The target is a type II toxin-antitoxin system PemK/MazF family toxin: MKGDIVFVRFPYTDMTNAKPRPALVLHEEKDEVVLAYISSRVPIVPTKTDVLVLRSDSFFEATGLKRDSVIKLSVLATLKKWFIEGLFGEADGTLRHEINTKLALCYRL

Starting antibody Fv, numbered sequentially along each chain: VH: EVQLVQSGAEVKKPGSSVKVSCKASGYDITSSRMHWVRQAPGQGLEWIGEIYSRYSEIKYNQKFKDRATLTVDKSTSTAYMELSSLRSEDTAVYYCARGMFQESQSVIAVWGQGTLVTVSS VL: DIQMTQSPSSVSASVGDRVTITCKASQSVGIYLAWYQQKPGKSPKLLIYKAGNLYSGVPSRFSDSGSGTDFTLTISSLQPEDFATYFCQQDFSETQTFGGGTKVEIK

Co-folded model of the target and the binder:
């Protein structure tokens, strides 16, 4: 569902050796989902497409993430739902507001 | 604590259907995949399919796709496997099994106790 | 479907023996290979997942090796509680498959 933080078998490496990573669900089709990549490599200077998810943030616990993380709204993938290994948690209303604000800034034509 | 408790043993006639239940406790049943696996007497494990109800995603082993139906009732935290047009070769122990995360890796680690389904005339 | 072929189908061994079980996939499954132990009348028990990862609480005498198509499970020093049937399983493809099993029994 939109706003879920899921554990996904990402195909950015060789599919035979790909390991699951956290991702944000942005959109759900019948057989596929659109995902934004989540990294534990938090940048010193975030870009306009980065959403920080820090352990100090009030919304962190709901995400189910274990480390300071960044949602990279510039790194999207469309994958079959089968690649979803499981549910970490979800973005709450506060985090969703920040995500939606940055999505509007970055992808508005 | 995560637990999967299945319905009791059943004896069925050829041509009928069976619906095995699997009640989940200790987690949200919709948050991960539920697998169904069977084992005929003295035989190996055979994967029937899986359901991820949060994403309305169901996959069947091609062998069972025309006879098996997987469902989840969130309100009772119960998964179901229904197998129709039963034959004697469907005699087996049927297991539900939950995918879960261990160290950020998906594993099938929690199994129900099994349900013996006997198909005989 | 990806066929998983285990060998041997059974092995007779004594306590303290080193036991090796093989599993061959009909096509590459990468690291998406798991091993299970099953005792009579019991549900399967996960030993190793995603090739090489020992599940929590599993003794260190269990290990595996391999990737792609050829995998081995090794029990370095067989204990009385290790007499059981062992299965490999792939989850590389959307249709999951198990090996036929290897029964480890007392010599």
């Amino acid at each position: 569902m939109k706003g879920d933080i899921v554990f996904v078998r990402f195909p950015y490496t060789d599919m035979t050796n790909a390991k699951p990573r956290p991702a944000l669900v942005l959109h759900e089709e019948k057989d596929e989902v659109v995902l934004a990549y989540i990294s534990s490599r938090v940048p010193i200077v975030p870009t306009k497409t980065d959403v920080l998810v820090l352990r100090s943030d009030s919304f962190f616990e709901a995400t189910g993430l274990k480390r300071d993380s960044v949602i990279k709204l510039s790194v999207l993938a469309t994958l079959k739902k089968w690649f979803i290994e499981g549910l970490f948690g979800e973005a709450d209303g506060t985090l969703r507001h920040e995500i939606n604000t940055k999505l509007a800034l970055c992808y508005r034509l | 604590e995560v637990q999967l408790v299945q319905s009791g043993a059943e004896v069925k006639k050829p041509g009928s259907s069976v619906k095995v239940s699997c009640k989940a406790s200790g987690y949200d049943i919709t948050s991960s995949r539920m697998h169904w696996v069977r084992q005929a007497p003295g035989q190996g494990l055979e994967w029937i399919g899986e359901i991820y109800s949060r994403y309305s995603e169901i996959k069947y082993n091609q062998k069972f796709k025309d006879r098996a139906t997987l469902t989840v009732d969130k309100s009772t935290s119960t998964a179901y496997m229904e197998l129709s047009s039963l034959r004697s070769e469907d005699t087996a122990v049927y297991y539900c099994a939950r995918g879960m995360f261990q160290e950020s890796q998906s594993v099938i680690a929690v199994w129900g106790q099994g349900t013996l389904v006997t198909v005989s005339s | 479907d990806i066929q998983m072929t285990q060998s041997p189908s059974s092995v007779s061994a004594s306590v303290g023996d080193r036991v090796t079980i093989t599993c061959k996939a009909s096509q590459s499954v990468g690291i998406y290979l798991a091993w299970y132990q099953q005792k009579p009348g019991k549900s399967p028990k996960l030993l190793i997942y995603k090739a090489g990862n020992l599940y929590s609480g599993v003794p260190s005498r269990f290990s595996d090796s391999g990737s792609g198509t050829d995998f081995t499970l090794t029990i370095s020093s067989l204990q009385p509680e290790d007499f059981a049937t062992y299965f490999c399983q792939q989850d590389f493809s959307e249709t999951q498959t198990f090996g036929g099993g290897t029964k480890v029994e007392i010599k």

All structures and effects here come from comparing computed models, not from measurements.

The first mutant of the starting design, our initial reference, combines heavy-chain Arg33Tyr, Glu50Trp, Tyr55Ile and Ser106Lys. Arg33 hydrogen-bonds to the target backbone at Lys81, Trp82 and Ile84, Glu50 bonds to target Trp82, and Ser106 touches target Glu85. Tyr55 nestles among target Met1, Val6, Glu28, Val33, Lys81 and Ile84, bonding to Asp4. The mutant comes out far behind in the prediction. It has no reliable pose, plausibly because so many hydrogen bonds go at once.

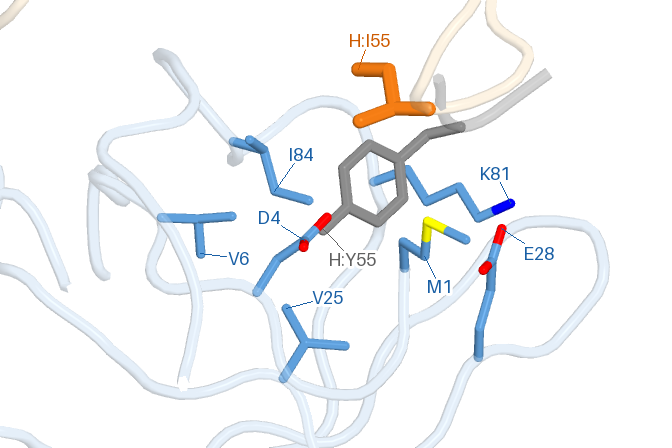
Heavy-chain Tyr55Ile near target Met1, Asp4 and Ile84, with the old side chain gray, the new one orange and target residues blue. Only one of the repeated predictions is pictured each time, with dashes for its possible hydrogen bonds; the description keeps to bonds found in a majority of the models.

Light-chain Phe92Thr and Glu94Lys replace a ring resting on target Thr16 and a carboxylate paired with target Lys80. The pair is expected to reduce affinity sharply. No dependable complex emerges; turning a salt bridge into two facing lysines may contribute.

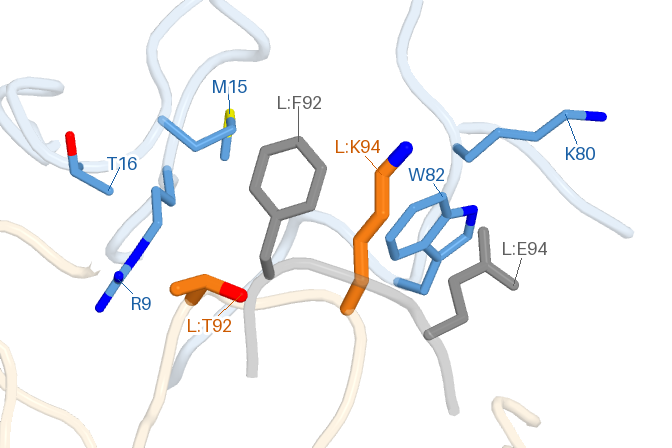
Light-chain Phe92Thr and Glu94Lys with target Thr16, Lys80 and Trp82.

Heavy-chain Ser104Ile, at a contact with target Phe7, accompanies light-chain Tyr32Lys, Ser93Met and Glu94Ala. Tyr32 lies against target Arg9 and bonds to the Ala18 backbone, Ser93 grazes target Trp82, and Glu94 pairs with target Lys80. The combination is predicted to be very damaging. Its placement is too uncertain to reveal new contacts.

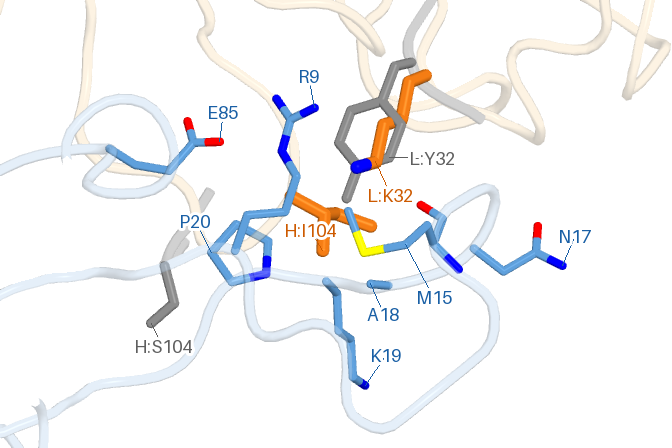
Light-chain Tyr32Lys and heavy-chain Ser104Ile, overlaid on the reference pose, near target Arg9, Ala18 and Glu85.

Light-chain Ile31Val and Asp91Phe alter, respectively, a backbone partner of target Thr16 and a salt-bridge partner of target Arg9. Predicted affinity is about unchanged, and neither mutation is kept. The pose shifts: Val31 meets target Met15, and Phe91 retains a backbone hydrogen bond with Arg9. New bonds from heavy-chain Ser104 and Gln105 to target Glu85 may offset the lost salt bridge.

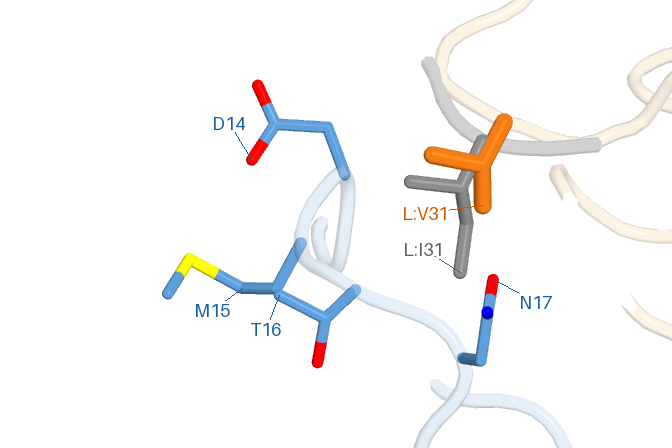
Light-chain Ile31Val beside target Met15 and Thr16.

Heavy-chain Glu50Asp, Tyr52Thr and Ser106Lys come with light-chain Tyr32Leu. Tyr52 rests on target Ile84 and bonds to the Leu87 backbone, while the others contact target Trp82, Glu85 and Arg9. The prediction puts this mutant far behind. It finds no settled pose, perhaps because two tyrosines that both pack and hydrogen-bond are gone.

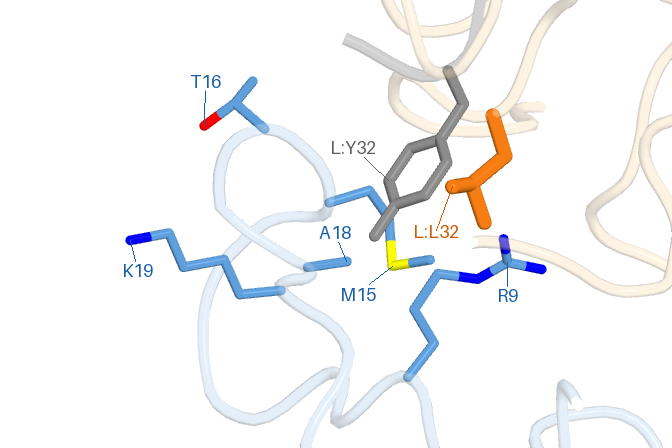
Light-chain Tyr32Leu near target Arg9 and Ala18.

Heavy-chain Tyr52Arg and Tyr55Trp change two rings flanking target Ile84, while light-chain Tyr32Phe and Glu94Tyr change partners of target Arg9 and Lys80. A large reduction in affinity is expected. Without a trustworthy pose the cause is unclear, though bulky tryptophan may not fit where Tyr55 sits.

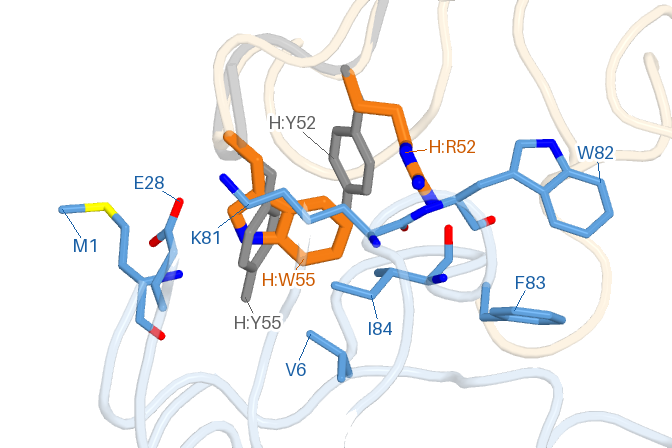
Heavy-chain Tyr55Trp and Tyr52Arg, overlaid on the reference pose, near target Met1, Lys81 and Ile84.

Heavy-chain Arg54Tyr is paired with Ser104Thr. Arg54 forms a salt bridge with target Asp4 and leans on Met1 and Leu87; Ser104 touches target Phe7. Together they are predicted to be severely damaging. The antibody cannot be placed reliably, possibly because neutral tyrosine cannot replace the charge pair.

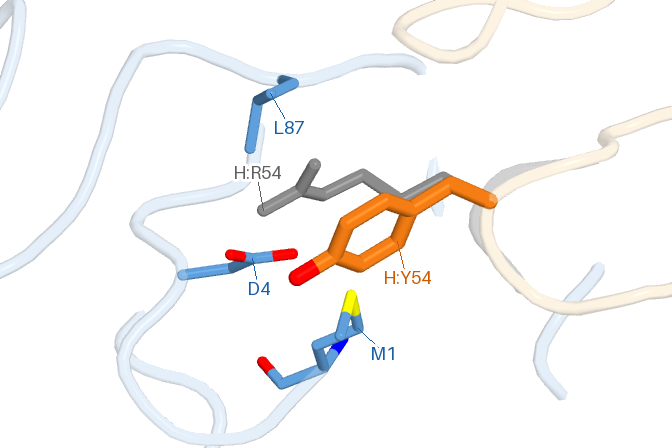
Heavy-chain Arg54Tyr, overlaid on the reference pose, with target Met1, Asp4 and Leu87.

Heavy-chain Tyr52Ala and Tyr55Ile replace the rings around target Ile84, alongside light-chain Ser28Thr and Tyr32Phe, which sit near target Thr16 and against Arg9. This mutant falls far behind in the prediction. No clear pose remains, and lost aromatic packing and hydrogen bonds are a likely cause.

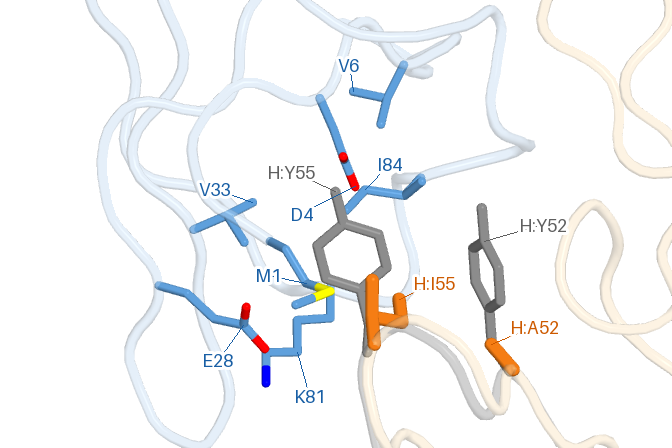
Heavy-chain Tyr55Ile and Tyr52Ala, overlaid on the reference pose, near target Asp4, Val33 and Ile84.

Heavy-chain Glu57Thr and Ser104Thr change residues lying against target Lys81 and Trp82, and against target Phe7, respectively. They are expected to reduce affinity. Thr57 keeps only Lys81, Thr104 moves to target Pro20, and heavy-chain Arg33 and Glu50 each lose a hydrogen bond. Removing the negative charge beside Lys81 may be part of the cost.

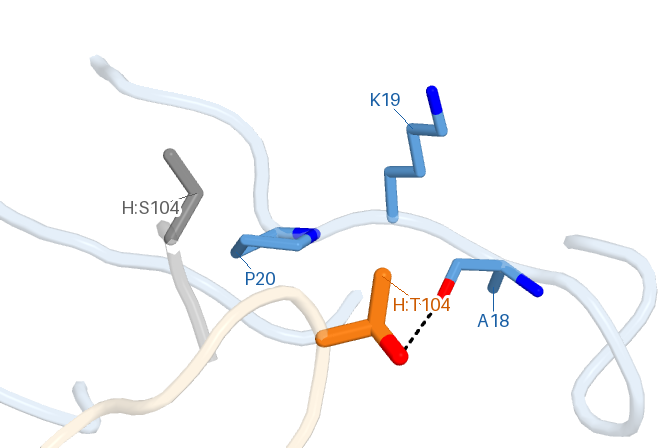
Heavy-chain Ser104Thr near target Lys19 and Pro20, with the reference overlaid on the new pose.

Light-chain Tyr32Lys, on its own, replaces the ring contacting target Arg9 and Ala18. It is predicted to be highly damaging. With no credible pose to inspect, the likely reason is loss of the tyrosine's contacts, perhaps compounded by repulsion from Arg9.

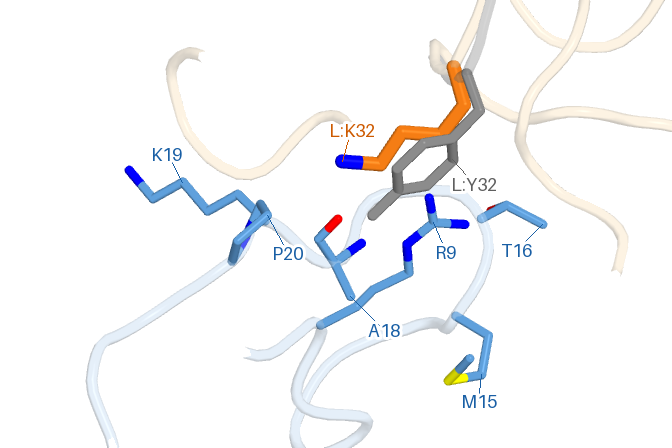
Light-chain Tyr32Lys, overlaid on the reference pose, beside target Arg9 and Ala18.

Heavy-chain Glu57Asp shortens the acid lying against target Lys81 and Trp82. It comes out ahead in the prediction and becomes the reference. Asp57 packs only against Lys81, and heavy-chain Glu50 loses its bond to Trp82. Retained charge may distinguish aspartate from threonine, but the contacts do not explain its advantage over glutamate.

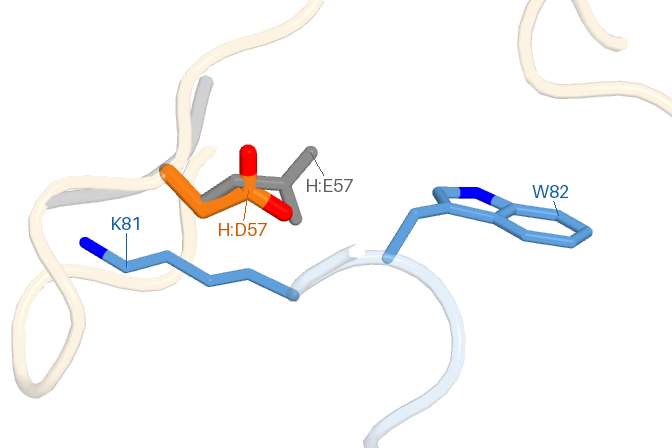
Heavy-chain Glu57Asp with target Lys81 and Trp82.

Heavy-chain Tyr55His and light-chain Glu94Leu replace the ring bonded to target Asp4 and the acid paired with target Lys80. Affinity is expected to drop steeply. The model gives no firm pose, and either lost interaction could be responsible.

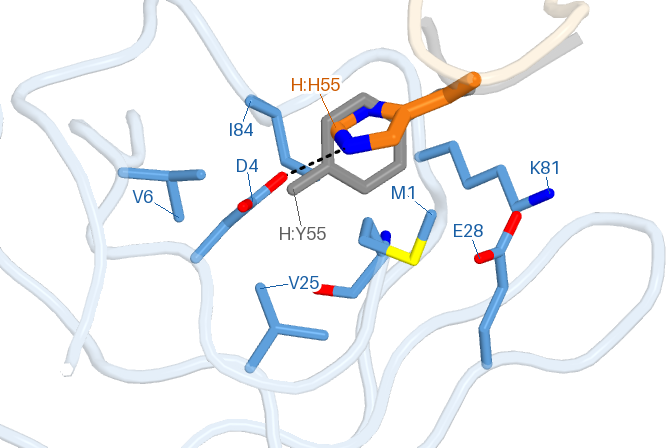
Heavy-chain Tyr55His among target Met1, Asp4 and Ile84.

Heavy-chain Phe101Arg replaces a ring on target Glu85 and Gly86, and light-chain Asp91Val an acid that only skims target Arg9 and Trp82 in this reference. The pair is predicted to be tolerated, without gain, and is not kept. Arg101 bonds backbone to backbone with target Leu87, and its loop neighbours gain contacts with target Phe7, Glu85 and Phe88, which may balance the lost packing.

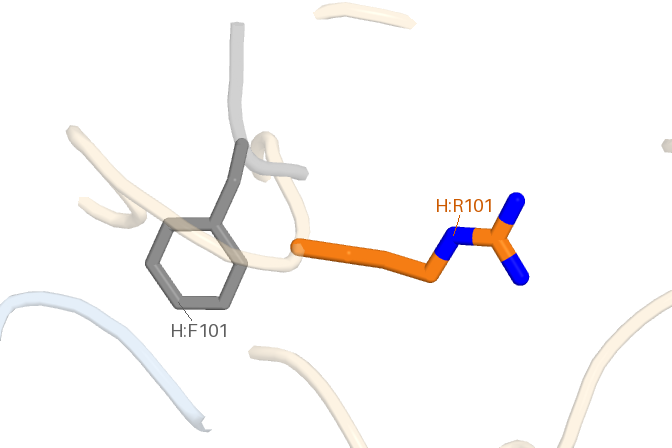
Heavy-chain Phe101Arg, with the reference overlaid on the new pose.

Heavy-chain Ser31Arg and Gln105Asp change a residue resting on target Leu87 and one just reaching target Pro20 and Glu85. They are expected to enhance affinity, and both join the reference. Arg31 hydrogen-bonds to the target backbone at Leu87 and Phe88, Asp105 stays peripheral, and light-chain Lys50 gains a salt bridge with target Glu85. Arginine's reach may help, though neither mutation is tested alone.

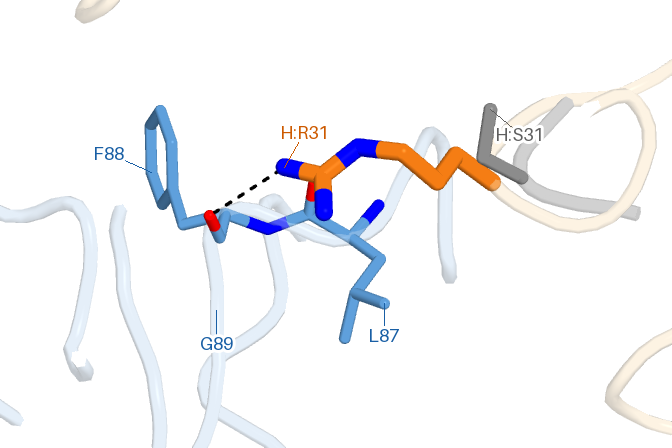
Heavy-chain Ser31Arg along target Leu87, Phe88 and Gly89.

Heavy-chain Asp105Gly is combined with light-chain Ser28Phe, Tyr32Thr and Ser93Tyr. Tyr32 engages target Arg9 and Ala18, whereas the others only brush the target. This mutant comes out behind in the prediction. Thr32 makes no stable contact and the other new residues remain marginal, which again suggests that the tyrosine matters.

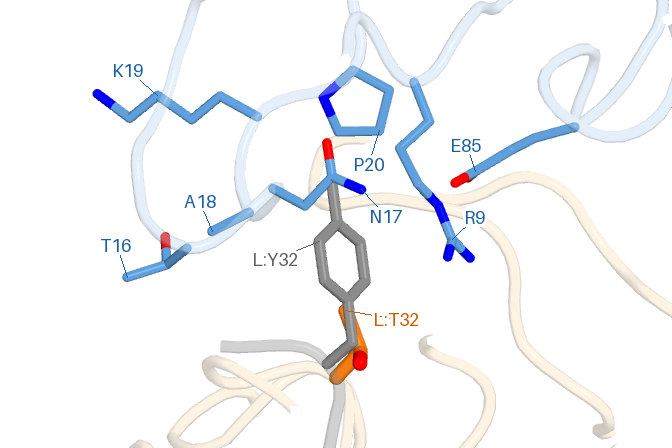
Light-chain Tyr32Thr near target Arg9, Ala18 and Pro20.

Heavy-chain Tyr52Phe, Gln102Pro and Ser106His come with light-chain Ile31Tyr. Tyr52 contacts target Ile84 and Leu87, and Ser106 target Phe7 and Glu85. Gln102 grazes target Phe7 and Phe88, and Ile31 target Thr16. The set is predicted to be advantageous and becomes the reference. Phe52 still covers Ile84 without the hydroxyl's bond, Pro102 meets Phe88, and Tyr31 stays marginal. His106 lies against target Trp82 and bonds to its backbone. Heavy-chain Asp105 gains a backbone bond with target Glu85, while heavy-chain Arg31 loses its hydrogen bonds. A closer fit of heavy-chain CDR3 to the target's aromatic residues may explain the gain, but no single mutation can be credited.

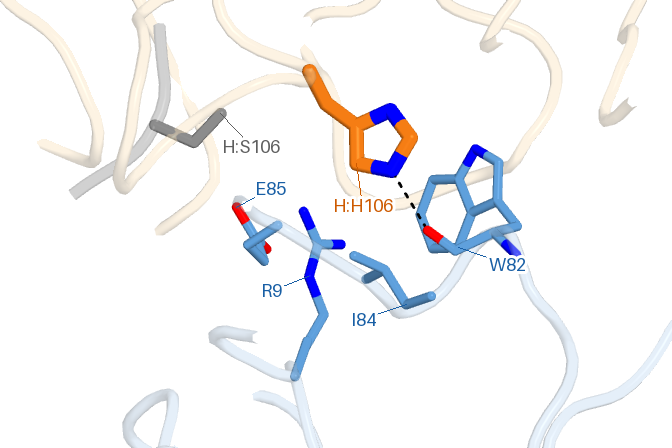
Heavy-chain Ser106His near target Trp82 and Glu85, with the reference overlaid on the new pose.

The best design carries heavy-chain Ser31Arg, Tyr52Phe, Glu57Asp, Gln102Pro, Gln105Asp and Ser106His plus light-chain Ile31Tyr, and comes out far ahead of the start in the prediction: VH: EVQLVQSGAEVKKPGSSVKVSCKASGYDITRSRMHWVRQAPGQGLEWIGEIFSRYSDIKYNQKFKDRATLTVDKSTSTAYMELSSLRSEDTAVYYCARGMFPESDHVIAVWGQGTLVTVSS VL: DIQMTQSPSSVSASVGDRVTITCKASQSVGYYLAWYQQKPGKSPKLLIYKAGNLYSGVPSRFSDSGSGTDFTLTISSLQPEDFATYFCQQDFSETQTFGGGTKVEIK

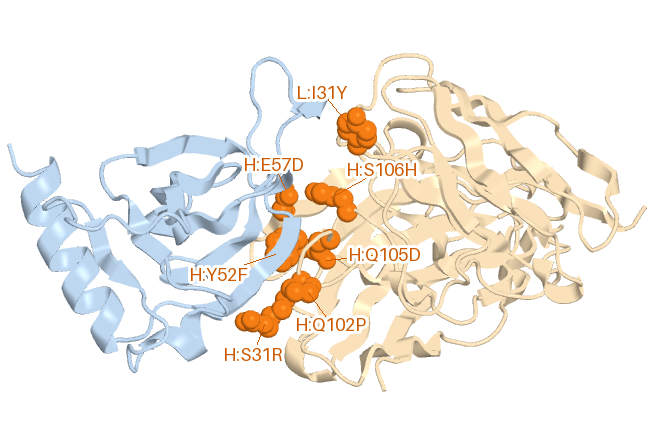
The final complex, with the target pale blue, the antibody pale orange and mutated side chains as orange spheres.

The predictions favor a binder that covers target Lys80 to Phe88 and anchors at Asp4 and Arg9. On the heavy chain, this means Arg33 donating hydrogen bonds to the target backbone, an aromatic ring at 52 against target Ile84, Arg54 and Tyr55 engaging target Asp4, and a short acid at 57 beside target Lys81. Heavy-chain Arg31, Pro102 and His106 appear to suit target Leu87, Phe88 and Trp82. On the light chain, they favor Tyr32 against target Arg9 and an acid at 94 for target Lys80.

Only heavy-chain 57 and light-chain 32 are tested singly, so the other preferences are less certain. Heavy-chain 101 and light-chain 31 and 91 seem permissive. The predictions disfavor replacing heavy-chain Tyr55 or light-chain Tyr32, breaking the salt bridges to target Asp4 and Lys80, and placing lysine opposite target Arg9 or Lys80.